Side-chain preferences of a minibinder for a bifunctional adenosylcobalamin biosynthesis protein

The target was the bifunctional adenosylcobalamin biosynthesis protein from Roseobacteraceae.

Target sequence: MLPNLSLVLGGAASGKSLWAENHTLNSGLEPVYLATSRIFDDEIKIKINFHKKRRDHRWLNIEADAELQSALSQLQPTQAVLIDCATMWLTNQMMDEKDLQAAQADFLNAIRTCRAPVVVVSNEVGQGIVPDNAMARTFREAQGRLNIALADQADTVVLVTAGLPLVLKGTLA

Starting minibinder sequence: SNLTPEERREAWYERRMRRAQQLFIILLKEFGPQDESVIDLLYHMHGFARMIYDRTKSELVKALARELMRLIEEAIERREASQ

Structure prediction before any mutation:
């Protein structure tokens, strides 16, 4: 049985998305995929589905526009929702010039009040030297802050590397 | 500012396109085009750029949007070629 919140972390090409999908599917609940950005036209939607060949028709797909609360509040305890990913959500907030602290608080509150178990995928921020500019520094700081807040709220935290899960918090059922 | 409403809207479009291009560069540097979550975001950014392209009356903004779409298409093609 899924805990209320599972956080799945990983770097690029870590297998984090596939692992999180399987984690959600293995719950036996109705799988819901939450897209954190609007799909602007049908042509783009078709291209996204073509490149995501692994996602099948078992998933109910829903979209969150500006507010995750309204999308998540309609879910039931018989469902499990996958948010892939928090990094995409953050990038959209930055593109829209949102107040990142307020947006983070709203994101965490929407998850906390959701009746369905939530699985969140998020990118682990790199530890190497990155070119110094204001936007890149803001992105790295905001992503790090979001991951810390998600991990604090989560019942289970897993780091996926080379396709393998490392449990950082909680237990796998 | 003494900008008309239309001038403010076009300035907003330009600012959004320049921010999207900056974020595109950051995402590719941090994660690369092979990350499944990044590719989804690239498609969404492409759709956003297309929306601005269709709505703007500024040739500069159209050029910015077209260039962003081209860069995203190139990144997707490189991903497909490596698969």
């Amino acid at each position: 049985m899924l805990p209320n919140l599972s956080l799945v972390l990983g770097g690029a090409a870590s297998g984090k998305s596939l692992w999180a999908e399987n984690h959600t599917l293995n719950s036996g609940l109705e799988p819901v995929y939450l897209a954190t950005s609007r799909i602007f036209d049908d042509e783009i939607k078709i291209k996204i589905n073509f490149h995501k060949k692994r996602r099948d028709h078992r998933w109910l797909n829903i979209e969150a526009d500006a507010e995750l609360q309204s999308a998540l509040s309609q879910l039931q305890p018989t469902q499990a929702v996958l948010i892939d990913c928090a990094t995409m959500w953050l990038t959209n907030q930055m593109m829209d010039e949102k107040d990142l602290q307020a947006a983070q608080a709203d994101f965490l509150n929407a998850i906390r009040t959701c009746r369905a178990p939530v699985v969140v995928v998020s990118n682990e921020v790199g530890q190497g030297i990155v070119p110094d500019n204001a936007m890149a520094r803001t992105f790295r700081e905001a992503q790090g802050r979001l991951n810390i807040a998600l991990a604090d709220q989560a019942d289970t935290v897993v780091l996926v590397t080379a396709g393998l899960p490392l449990v950082l918090k909680g237990t796998l059922a | 500012s003494n900008l008309t409403p239309e001038e403010r809207r076009e300035a907003w479009y330009e600012r959004r396109m320049r921010r999207a291009q900056q974020l595109f560069i950051i995402l590719l540097k941090e994660f690369g085009p092979q990350d499944e979550s990044v590719i989804d975001l690239l498609y969404h950014m492409h759709g956003f750029a297309r929306m601005i392209y269709d709505r703007t009356k500024s040739e500069l903004v159209k050029a910015l949007a077209r260039e962003l779409m081209r860069l995203i298409e190139e990144a997707i093609e490189r991903r497909e070629a490596s698969q």

All structures and effects described here were predicted by computation and assessed at the binding interface, and none was measured.

The first step, L27K/F48Y, was predicted to be very harmful. In the starting binder, Leu27 on helix 1 grazed target Thr91 and Phe139, while Phe48 on helix 2 lay against target Phe40 and Met95. The variant could not be placed reliably on the target. A charge or a hydroxyl may have been costly in these largely nonpolar surroundings, but the two effects could not be separated.

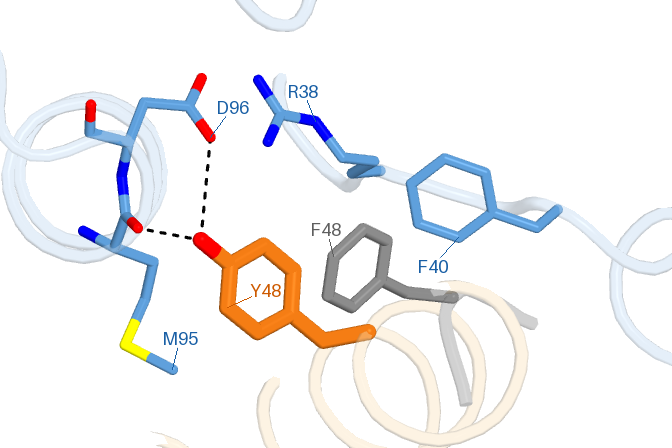
F48Y beside target Phe40 and Met95, with the old side chain gray, the new one orange and target residues blue. The close-ups each come from a single predicted structure, whose polar contacts are dashed; a bond that most other predictions lack is treated as absent in the text.

R19Y, on helix 1, was also predicted to be strongly harmful. Binder Arg19 had hydrogen-bonded to the backbone of target Met94, formed a salt bridge with Glu97 and rested against Met135. With tyrosine, no dependable complex emerged, perhaps because a rigid ring fitted poorly where a flexible chain had lain.

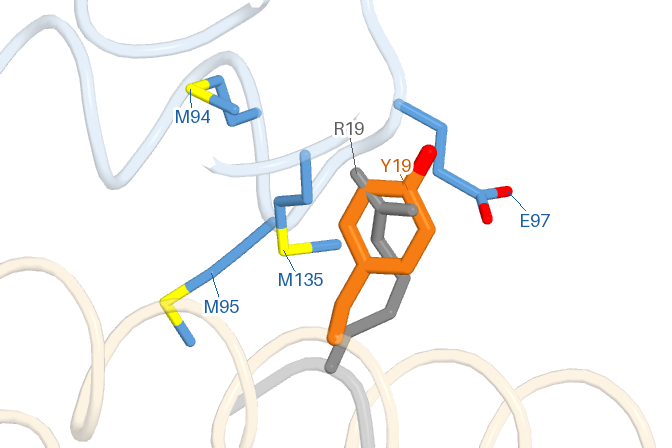
R19Y with target Met94, Met95, Glu97 and Met135.

For L23A/H44S, the predicted effect was again very harmful. Binder Leu23 had sat among target Thr91, Met94, Met95 and Met135, and binder His44 against target Ser37. Shortening both side chains left the binding mode uncertain, presumably through lost packing, and the starting design remained the current lead.

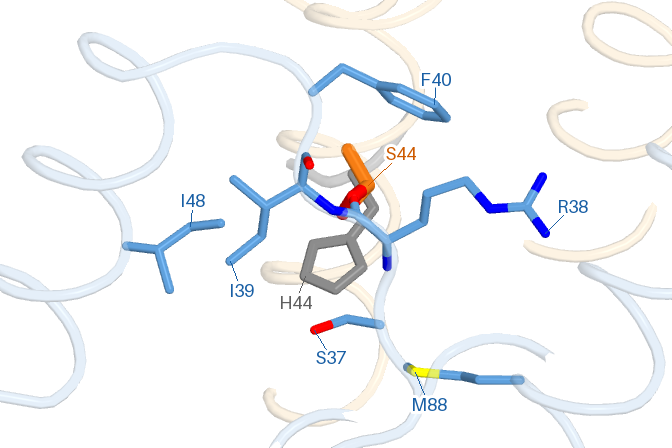
H44S with target Ser37, Arg38 and Phe40.

R16K/H44M was predicted to be helpful and became the current lead. On helix 1, binder Lys16 kept the arginine's salt bridge to target Glu97 and its hydrogen bond to the Met95 backbone, but not that to Asp96. On helix 2, Met44 met target Arg38 and Asn92 in place of Ser37. Binder Ala20 also reached target Met95, while binder Arg19 lost its salt bridge. A flexible, nonpolar side chain may have suited position 44, although neither mutation was tested alone.

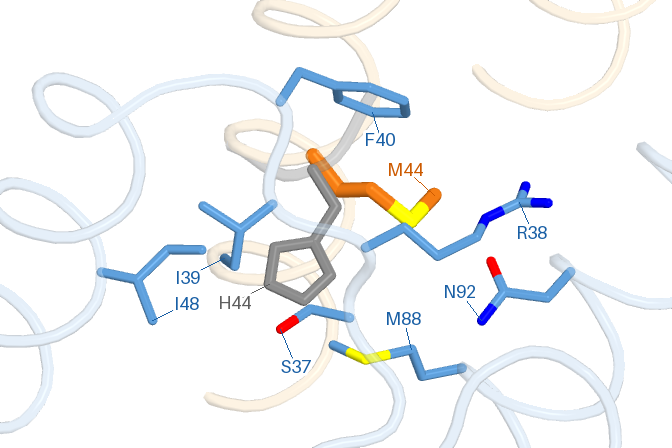
H44M with target Ser37, Arg38, Met88 and Asn92.

The next step, E30D/S37L, was predicted to be severely harmful. Binder Glu30 had lain against target Phe139 and paired with Arg140, and binder Ser37 had hydrogen-bonded to target Asp84 beside Cys85. The variant had no trustworthy placement. Aspartate may have been too short to reach the arginine, or leucine too bulky for the serine's polar site.

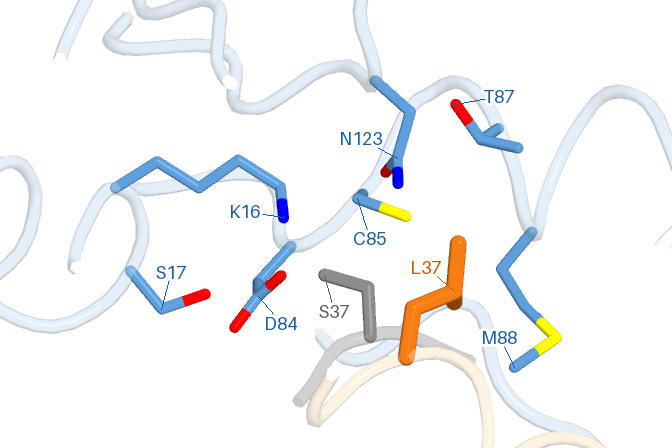
Binder mutation S37L with target Asp84, Cys85 and Asn123.

K29Q/L41K was predicted to be harmless but brought no gain, so it was not kept. Binder position 29 had no lasting contact with the target as either residue. On helix 2, Leu41 had touched target Met88 and Thr91, whereas lysine stayed against Met88 and hydrogen-bonded to Thr91 and Asn92. Those bonds may have been offset by binder Leu23 losing contact with target Met94 and Met135.

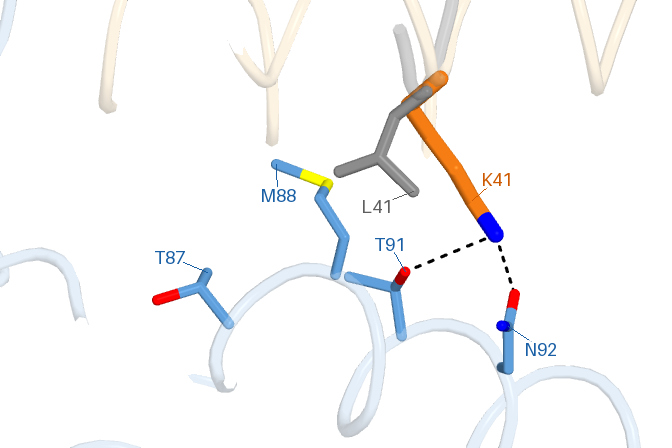
L41K with target Met88, Thr91 and Asn92.

The prediction for F31W/Y43R was likewise harmless, leaving the current lead unchanged. On helix 1, Trp31 preserved the phenylalanine's contacts with target Thr87, Asn123 and Phe139 and added a hydrogen bond to the Glu124 backbone. On helix 2, Arg43 gave up the tyrosine's packing against target Lys47, Ile48 and His51. Some packing appeared elsewhere, and the gains and losses may have cancelled.

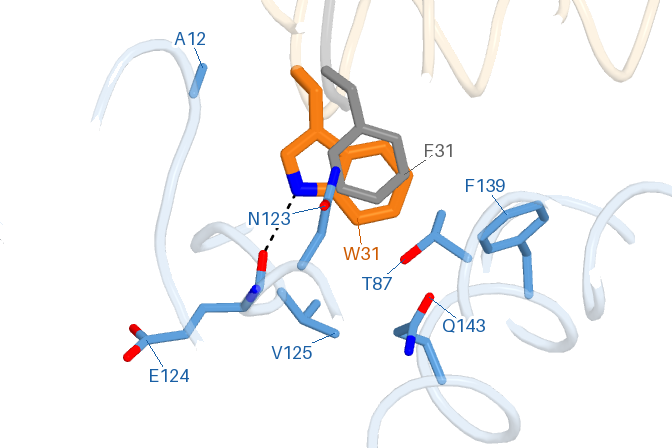
F31W with target Thr87, Asn123, Glu124 and Phe139.

R79H, on helix 3, was predicted to be neutral and was not carried forward. It removed a hydrogen bond from binder Arg79 to target His51 and supplied no steady replacement, suggesting that this bond contributed little.

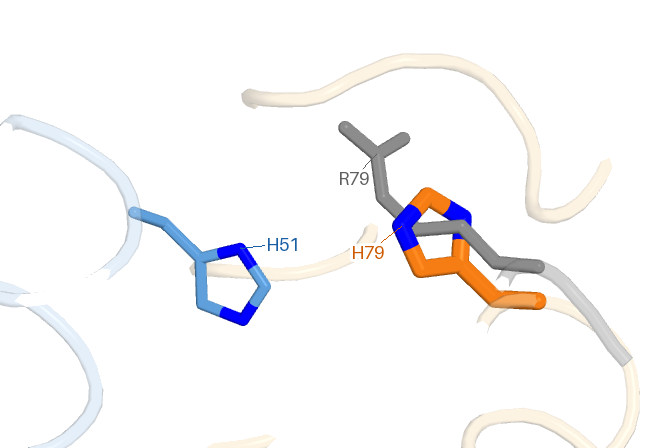
R79H with target His51.

R19M was predicted to be helpful and joined R16K/H44M in the current lead. Binder Met19 gave up the hydrogen bond to the backbone of target Met94, kept the packing against Glu97 and Met135, and added Met95. Binder Met44 also reached target Met88, while binder Leu41 parted from target Thr91. Read alongside the earlier tyrosine result, this suggested that the methionine-rich patch preferred a flexible nonpolar chain to a ring, or to an arginine that had already lost its salt bridge.

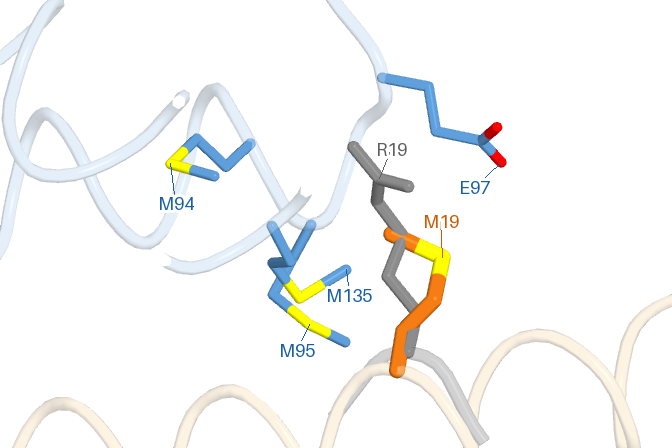
R19M with target Met94, Met95, Glu97 and Met135.

A strongly harmful effect was predicted for K16I/E30M. Binder Ile16 touched target Met95 but lacked the lysine's hydrogen bond and its salt bridge to Glu97. Binder Met30 lay against target Val130, Phe139 and Arg140, but could not pair with the arginine as glutamate had. Nonpolar contact apparently failed to replace one or both of these charged anchors on helix 1.

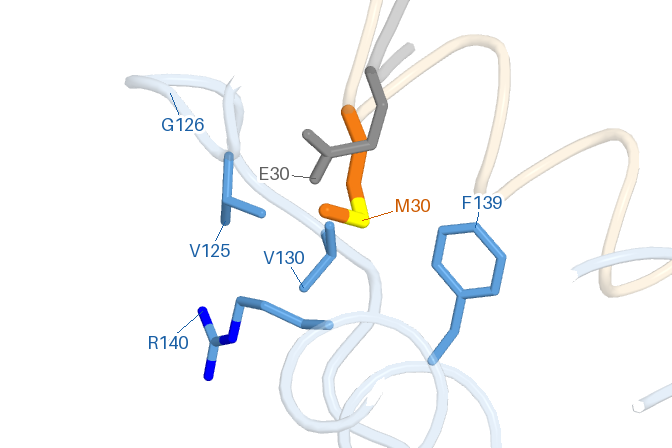
E30M with target Val130, Phe139 and Arg140.

L27Q/F31W was predicted to be very helpful, and both mutations entered the current lead. Binder Gln27 stayed against target Phe139 and hydrogen-bonded to Thr91, which leucine had only touched. Binder Trp31 again bonded to the backbone of target Glu124, and extended the packing from Thr87 and Asn123 to Gly11, Glu124 and Phe139. In the adjoining binder loop, Asp35 gained contacts with target Ala12 and Asn123. Both new side chains combined packing with hydrogen bonding, a plausible source of the gain, but neither was tested alone.

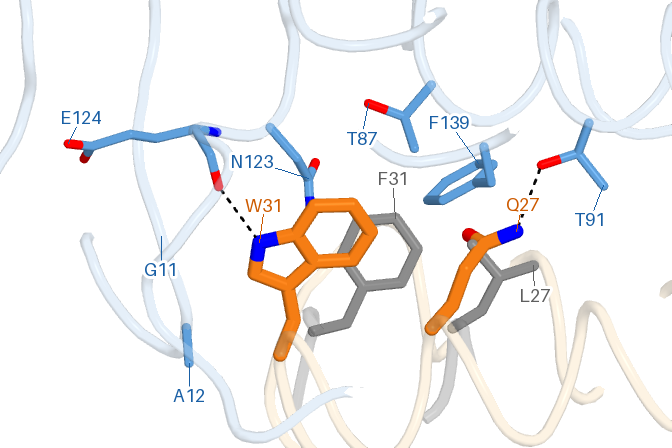
L27Q/F31W with target Thr87, Thr91, Asn123, Glu124 and Phe139.

On helix 2, I39R/R50P was predicted to be harmful. Binder Ile39 had rested on target His51, whereas Arg39 brought a positive charge close to target Arg54. Binder Pro50 lost the arginine's salt bridges to target Asp41 and Glu43. Repulsion, lost charge pairing and proline's tendency to disrupt helices could each have contributed.

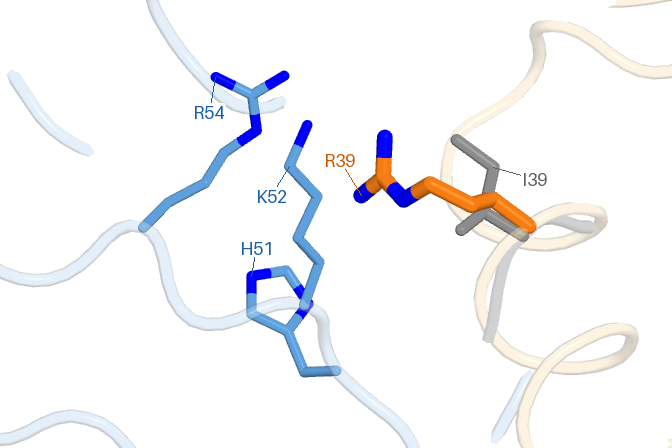
I39R with target His51, Lys52 and Arg54.

E30N/R79Q came out as very harmful in the prediction. Binder Glu30 had bonded to the backbone of target Gly126 and paired with Arg140, while Asn30 only brushed Ile129 and Phe139. Binder Gln79 lost a marginal contact with target His51. Because Arg79 had earlier been replaced without cost, the shorter, uncharged residue at position 30 was the likelier cause.

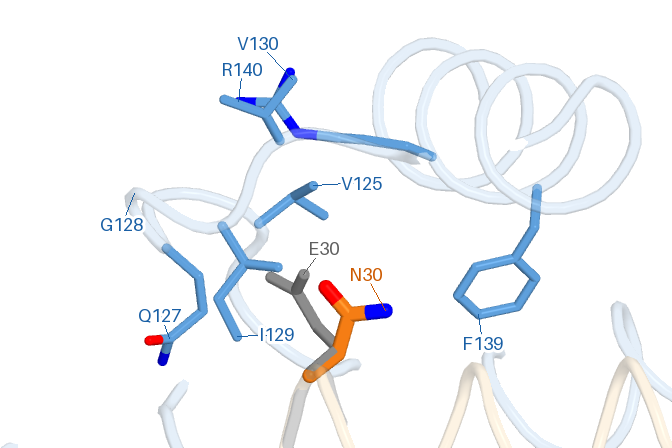
E30N with target Ile129, Phe139 and Arg140.

L23I/W31R was also predicted to be strongly harmful. Binder Ile23 retained the leucine's contacts with target Met95 and Met135 but lost Met94 and Phe139. Binder Arg31 retained target Thr87 and Asn123 but lost the rest of the tryptophan's packing and its bond to Glu124. Both side chains seemed to fill their sites less completely, and either could have been responsible.

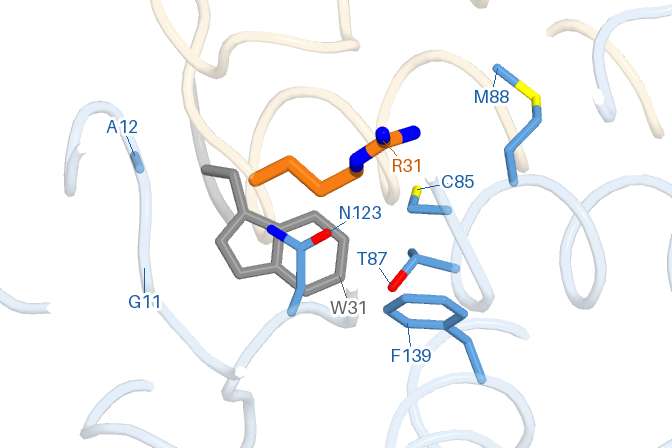
W31R with target Gly11, Thr87, Asn123 and Phe139.

L42G/M45F, on helix 2, was predicted to be helpful and was adopted. Binder position 42 made no steady target contact before or after, and Phe45 lay against target Met95 as methionine had. Binder Glu36 exchanged packing against target Ser17 for a salt bridge with Arg54. The contacts at the mutated positions did not explain the improvement.

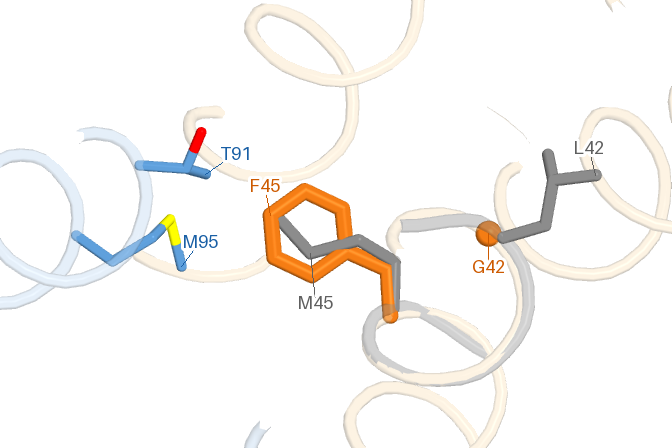
L42G/M45F with target Thr91 and Met95.

This variant, carrying R16K/M45F together with R19M/L27Q/F31W/L42G/H44M, was the best overall. It ranked far above the starting design, and its interface was predicted with confidence.

Final minibinder sequence: SNLTPEERREAWYERKMRMAQQLFIIQLKEWGPQDESVIDLGYMFHGFARMIYDRTKSELVKALARELMRLIEEAIERREASQ

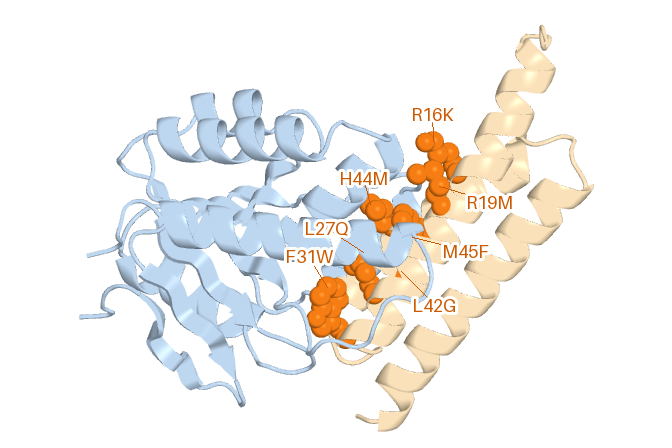
The whole final complex, with the target pale blue, the binder pale orange and side chains that differ from the start as orange spheres.

Overall, the predictions favored a binder that covered target Met95, Met135 and Phe139 with nonpolar side chains and surrounded them with polar anchors. On binder helix 1, this meant a flexible methionine at 19, leucine at 23 and isoleucine at 26, flanked by a positive residue at 16 for target Glu97 and a glutamate at 30. Every variant lacking binder Glu30 fared much worse, although each carried a second mutation, and the final model retained its bond to target Gly126 without the Arg140 salt bridge. Binder Gln27 and Trp31 were favored as a pair, offering hydrogen bonds to target Thr91 and the Glu124 backbone.

On binder helix 2, the favored design kept a small polar residue at 37, tyrosine at 43 against target Lys47, Ile48 and His51, and nonpolar Met44, Phe45 and Phe48 across target Phe40, Met88 and Met95. Binder positions 29, 41 and 79 tolerated the changes tried. The predictions argued directly against tyrosine at binder position 19. Less certainly, since the evidence came from paired mutations, they disfavored a small or beta-branched residue at 23, positive charge at 27, 31 or 39, bulk at 37 and proline at 50.